Side-chain replacements in a minibinder against a Rhodospirillales PAS domain

The starting design was a helical minibinder of 75 residues, set against a PAS domain-containing protein from Rhodospirillales. All structures and outcomes were computed rather than measured, with the effect of each replacement inferred from the modelled interface.

Target sequence: MADRPYRDFERADQAQTDKARLLFEYWLRLKRNGRPGPRTAFDPTEVPALLSSLLLGDIEADPFRVFFRLVGTKVAAFSRLDFSGRYLDALDYKGRDSIEWLECYRTLHATQIGIIGVNRVTWPDEAPMEYEFALLPLERDGDPAGSFIAIEVYDQLDPHLIEEMPEVRVFPNG

Starting design: SVKEEQKKKFLIIADNAKNVQDALDDIQIYVTFKVIVFNSEEVKVAKKLYDKIEKVFGGNEDLSKEDLKEFIKAL

Computed backbone of the complex, before any changes:
């Protein structure tokens, strides 16, 4: 259906935000022979302004599951949950999203084409919020979309709401 | 060297950050990314450098972003 809140991300000018466009442009430079570049080639200091807005994760098959490895500090603050080290299907997430995330990740994995869209989140007893997101596949262990790098951009669609969100401090890692 | 390479990466991040706390958070994100994606001497060096920085600058509002950049250069 042509009325989904997301589409194949094939050109940089499809991005509404500068951050999503910059991530796509960098990701394009990593592609090899028309296929997603390896996760090991992704260097976040090539896009230092994006660090707090990034997500990194793995896609598992049989059963199909999405595992979040790294969640940027702005993403954790907006989501009111640091979901690093958790599966998508096991989150204690209280928002109501317009994006059907599991099907979005299934599409990403099946097509190996990036996805660009706008998610609308409704929190209990609050006004809805919107943000632009991008999902970009990365090769992992022979799977051309076995991993992903993603971005959520809050400041260019509704920056005042984003600036008032609580910040999540630090990832629990070594 | 590996150490000098990681110091350069940290300076790129610190230069881009609005303040010290954002710089520390972004450096930690970078180091976490390296731990997840790589298993190498580079990762060990980056972690050691970050630990030294965090010990001095974590929660210390008396220090500036310029103090942080000079500390990183001197590591």

The binder met the target with two helices. On the first, Lys9 formed a salt bridge with target Asp43, while Ile12, Ile13 and Asn16 covered target Thr45, Pro48, Ala49 and Leu51. On the second, Asp25 and Asp26 lay against target Thr73 and Leu51, and Ile29, Tyr30, Thr32, Phe33 and Ile36 spread over a largely nonpolar surface that included target Phe42, Pro44, Leu56 and Leu70. Val37 and Phe38 ended the helix beside target Arg39 and Thr40. Each mutant was made from the best design so far, the baseline, and compared with it.

Swapped into the starting design, Phe10 to Leu, Asn16 to Ala and Val43 to Ala boosted predicted binding. Only position 16 touched the target, where alanine kept the contact with Pro48 but gave up those with Ala49, including a backbone hydrogen bond. Lys9 also lost a hydrogen bond to target Thr45, and Ile36 its contact with target Leu56. These losses did not explain the gain, though alanine may have steadied the first helix. All three replacements entered the baseline.

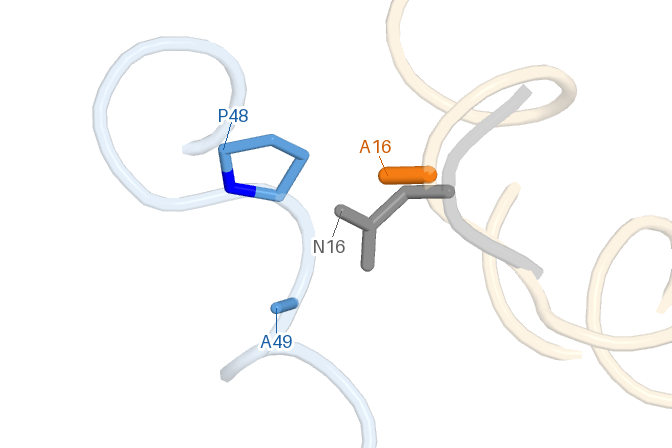
Asn16 to Ala beside target Pro48 and Ala49, with the old side chain gray, the new one orange and target residues blue. Each close-up shows one of several predicted models, with close polar atoms joined by dashes; some don't hold up in repeat predictions, and the text doesn't count them.

Where Ile12 to Lys, Lys18 to Arg and Asp26 to Thr were made, predicted affinity fell steeply. The mutant could not be placed reliably, so its contacts were unknown. Ile12 had rested on target Pro48, Asp26 on target Leu51, and Lys18 had no lasting partner. A charge beside the proline ring may have been costly, but no replacement was tested alone.

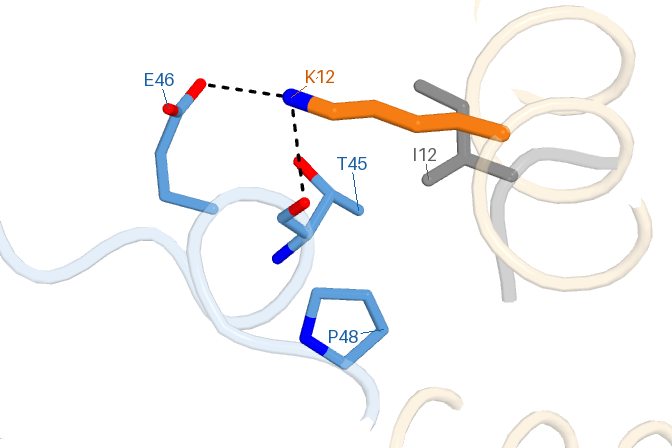
Ile12 to Lys, with target Thr45, Glu46 and Pro48.

The combination of Lys18 to Leu, Ile36 to Glu and Val37 to Ile badly hurt modelled binding, and its position on the target was uncertain. Ile36 had lain against target Arg69 and Leu70, and Val37 against Arg39 and Thr40. Glutamate might have paired with an arginine, but it also removed a nonpolar surface next to the leucine, one possible cause of the loss.

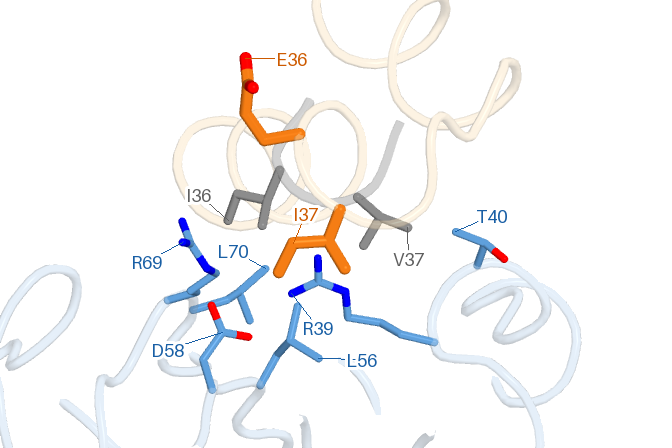
Val37 to Ile and Ile36 to Glu, laid onto the earlier design's pose near target Arg39, Thr40, Arg69 and Leu70.

Introduced together, Ile13 to Tyr, Gln28 to Leu and Phe33 to Leu greatly impaired predicted binding and left no dependable pose. Gln28 had made no regular contact, but Ile13 had touched target Thr45 and Leu51, and Phe33 had reached Phe42, Pro44, Leu56 and Leu70. Crowding at position 13 and underfilling at 33 were both plausible.

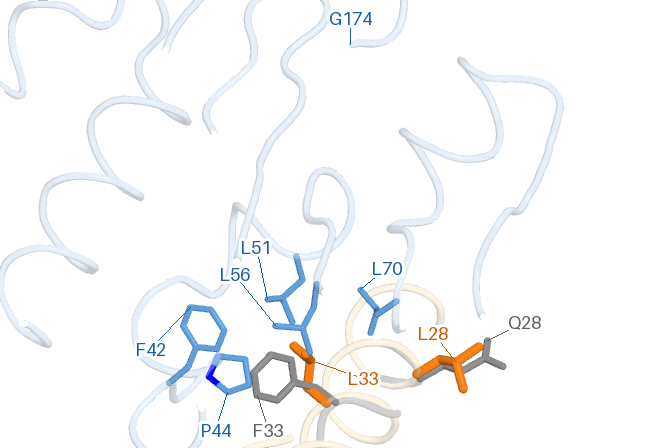
Phe33 to Leu and Gln28 to Leu, with target Phe42, Pro44, Leu51, Leu56 and Leu70.

With Phe38 to His alone, predicted affinity climbed. Both rings rested on target Thr40, so the contacts offered no explanation. A smaller, more polar ring may have better suited a threonine neighbour at the end of the site. His38 joined the baseline.

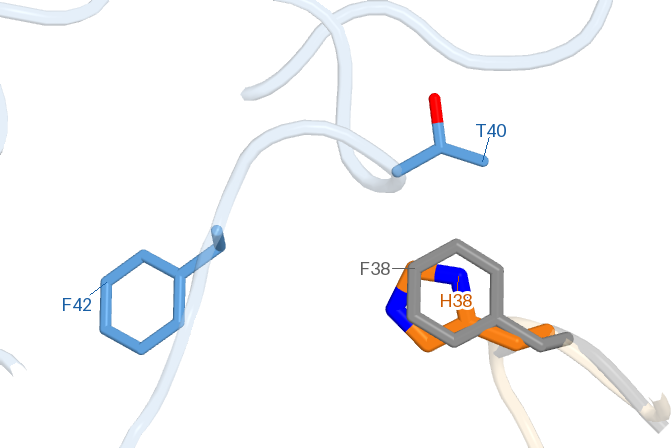
Phe38 to His, with target Thr40 and Phe42.

The set of Lys18 to Met, Asp26 to Met and Phe33 to Gly severely hurt computed binding, with no trustworthy placement. Glycine removed the ring that had spanned the target's nonpolar patch, and it also tends to loosen helices. That made it a likely contributor, although the contact of Asp26 with target Leu51 was put at risk too.

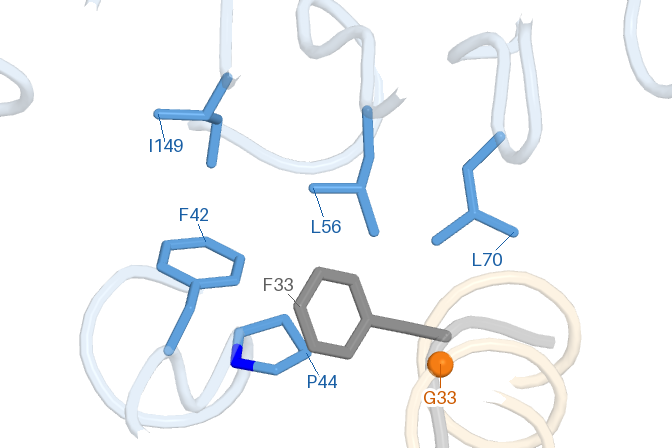
Phe33 to Gly, with target Phe42, Pro44, Leu56 and Leu70.

Swapped into the baseline, Lys18 to Asp, Ser40 to Asn and Ile53 to Ala boosted predicted binding. None of these positions, two in loops and one in the third helix, touched the target consistently before or after. Any benefit was presumably indirect, through the binder's shape or charge. All three were carried forward.

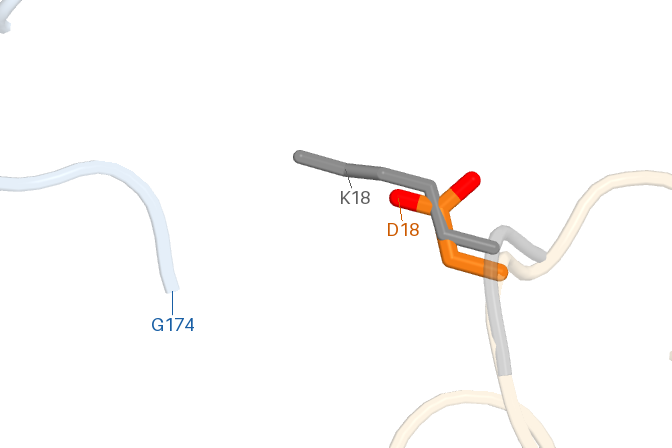
Lys18 to Asp, with target Gly174.

Where Asp26 to Val was made, predicted affinity slipped. Valine still touched target Leu51, so a more hydrophobic partner for that leucine was not enough. Its branched shape may have fitted the helix less well, or the acidic group may have mattered in a way the contacts did not show.

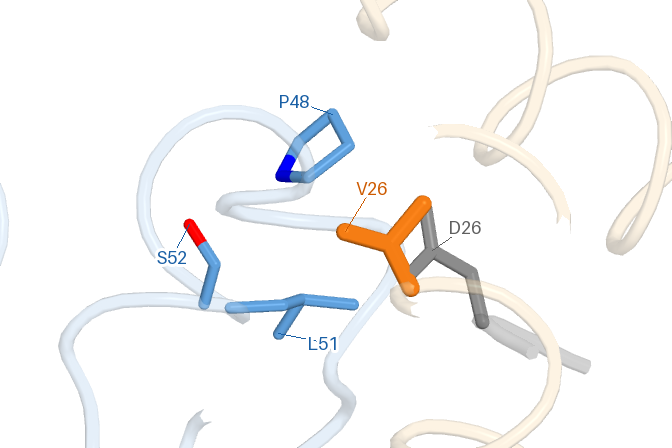
Asp26 to Val, with target Pro48, Leu51 and Ser52.

Lys9 to Arg, Asp26 to Asn and Phe33 to Leu together hurt modelled binding. Arg9 kept the salt bridge to target Asp43 and added a hydrogen bond to Thr45, and Asn26 stayed on Leu51. Leu33 held target Pro44, Leu56 and Leu70 but no longer reached Phe42. That lost aromatic contact was a reasonable suspect, though not an isolated one.

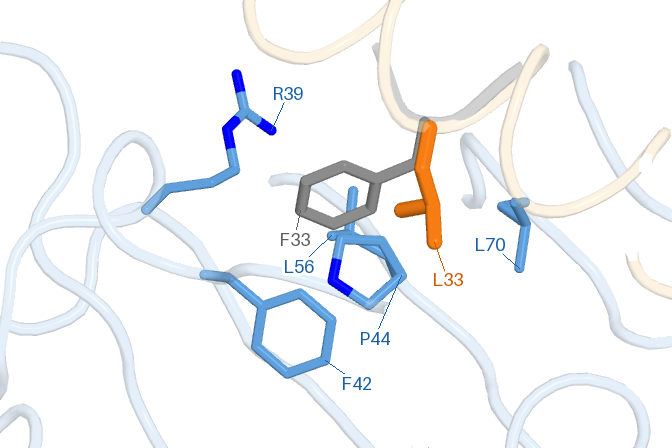
Phe33 to Leu, with target Phe42, Pro44, Leu56 and Leu70.

Placed in the baseline, Thr32 to Asp, Ile36 to Val and His38 to Leu impaired predicted binding. Val36 still met target Arg69 and Leu38 still met Thr40, but Asp32 only grazed Leu70, where threonine had rested. A carboxylate is a poor partner for leucine, and the loss of the previously favored histidine may also have counted.

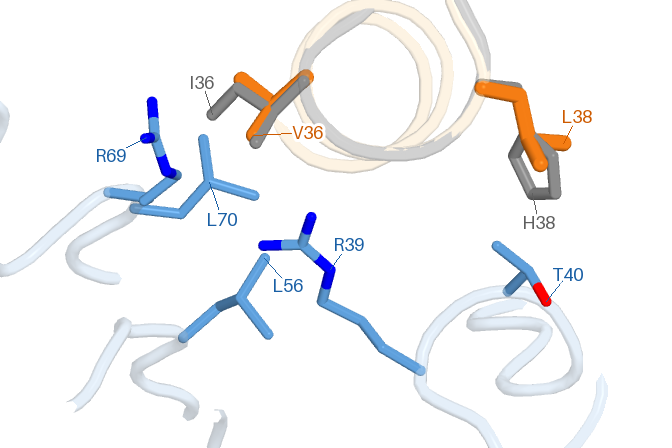
Ile36 to Val and His38 to Leu, with target Arg39, Thr40, Arg69 and Leu70.

With Ile13 to Val, predicted affinity was essentially preserved. The shorter side chain kept target Leu51 and let go of Thr45, which gained a contact from binder Ile12 and a hydrogen bond from Lys9. These neighbours seemed to compensate. The baseline retained Ile13.

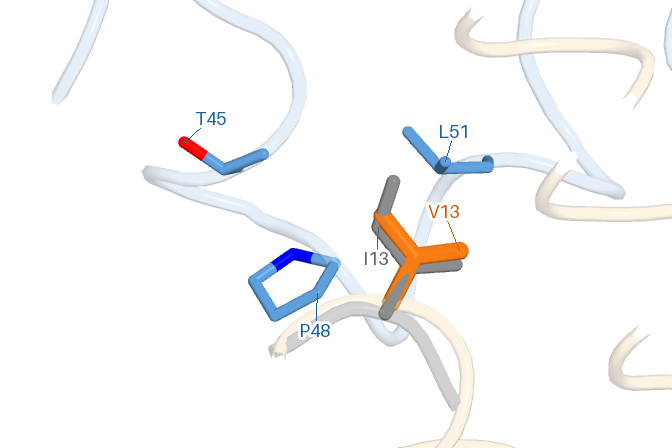
Ile13 to Val, with target Thr45, Pro48 and Leu51.

The Asp25 to Asn replacement was about neutral for computed binding. The amide lay against target Thr73 as the acid had, suggesting that the charge was dispensable there. It was not adopted.

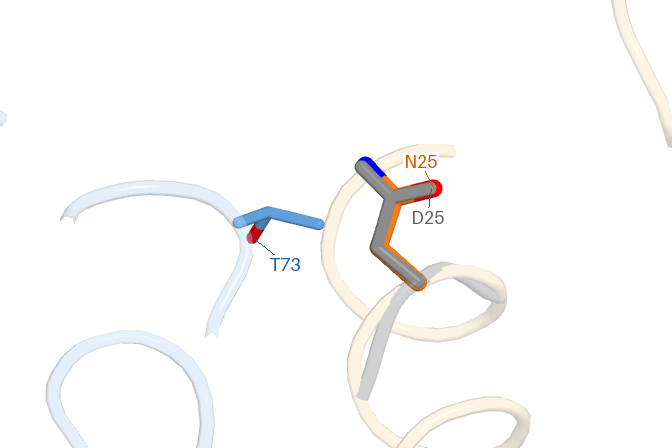
Asp25 to Asn, with target Thr73.

Swapped in together, Ala16 to Pro, Asp26 to Glu and Val37 to Ser sharply impaired predicted binding. Pro16 touched target Pro48 and Ala49, Ile13 reached Pro48, and Glu26 left Leu51 to hydrogen-bond with the side chain and backbone of Ser52. Ser37 lost target Arg39 and only brushed Thr40. The new bonds apparently could not offset the lost packing, or the strain that proline can put on a helix.

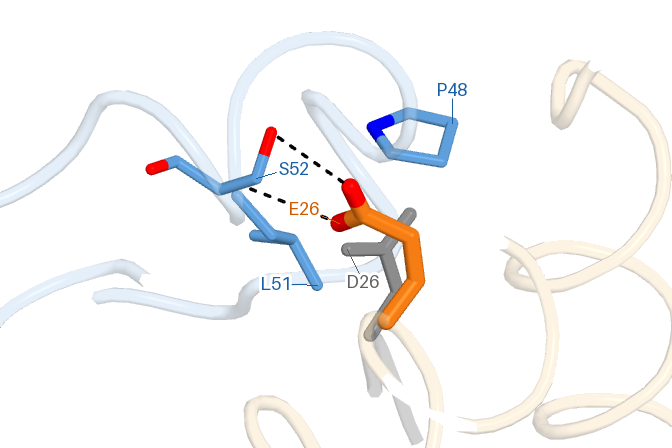
Asp26 to Glu, with target Pro48, Leu51 and Ser52.

Where Phe33 to Val was made, predicted affinity dropped. Valine kept target Phe42 and Pro44 but lost the strand residues Leu56 and Leu70, while binder Ile12 shifted from target Pro48 to Thr45. This single replacement suggested that position 33 needed the reach to bridge both sides of the patch, consistent with the leucine and glycine mutants.

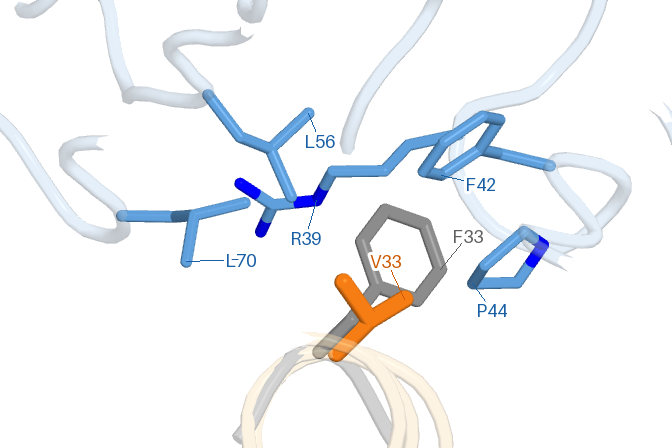
Phe33 to Val, with target Phe42, Pro44, Leu56 and Leu70.

Ile13 to Val, Gln28 to Lys and Glu54 to Asp were together roughly neutral for modelled binding. Val13 again kept target Leu51 and lost Thr45, and positions 28 and 54 remained without lasting contacts. The baseline was unchanged.

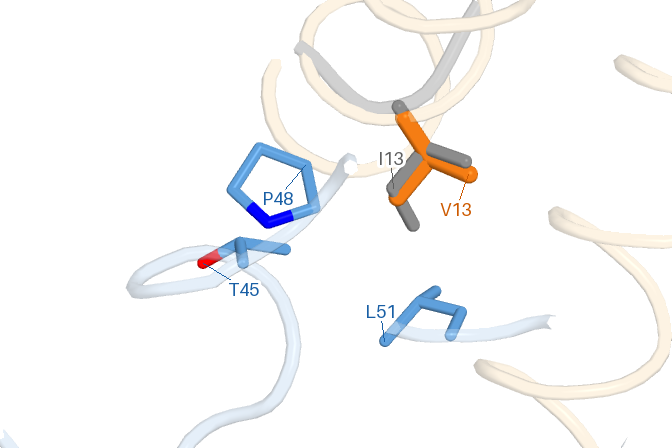
Ile13 to Val, with target Thr45, Pro48 and Leu51.

The best design carried Leu10, Ala16, Asp18, His38, Asn40, Ala43 and Ala53. It had a confidently modelled interface and was predicted to bind far better than the starting design.

Final design: SVKEEQKKKLLIIADAADNVQDALDDIQIYVTFKVIVHNNEEAKVAKKLYDKAEKVFGGNEDLSKEDLKEFIKAL

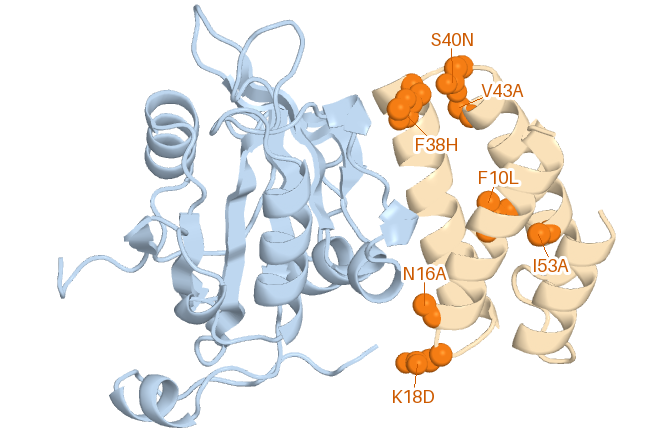
The final complex, with the target pale blue, the binder pale orange and the side chains that differ from the start as orange spheres.

Overall, the predictions favored a nonpolar core on the second helix, with Phe33 bridging target Phe42, Pro44, Leu56 and Leu70. It was flanked by Ile29 and Tyr30, which were never varied, and by Thr32, Ile36 and Val37. On the first helix, the best design kept Lys9 opposite target Asp43 and Ile12 and Ala16 on Pro48, and either isoleucine or valine served at 13 against Leu51. Toward the edges, the predictions preferred histidine to phenylalanine at 38 and aspartate to valine at 26, and accepted aspartate or asparagine at 25.

The clearest thing to avoid was a smaller side chain at 33. Charges at 12, 32 or 36, tyrosine at 13, proline at 16 and serine at 37 were also suspect, though each was seen only alongside other replacements. Extra hydrogen bonds did not rescue predicted binding in mutants that had given up nonpolar packing.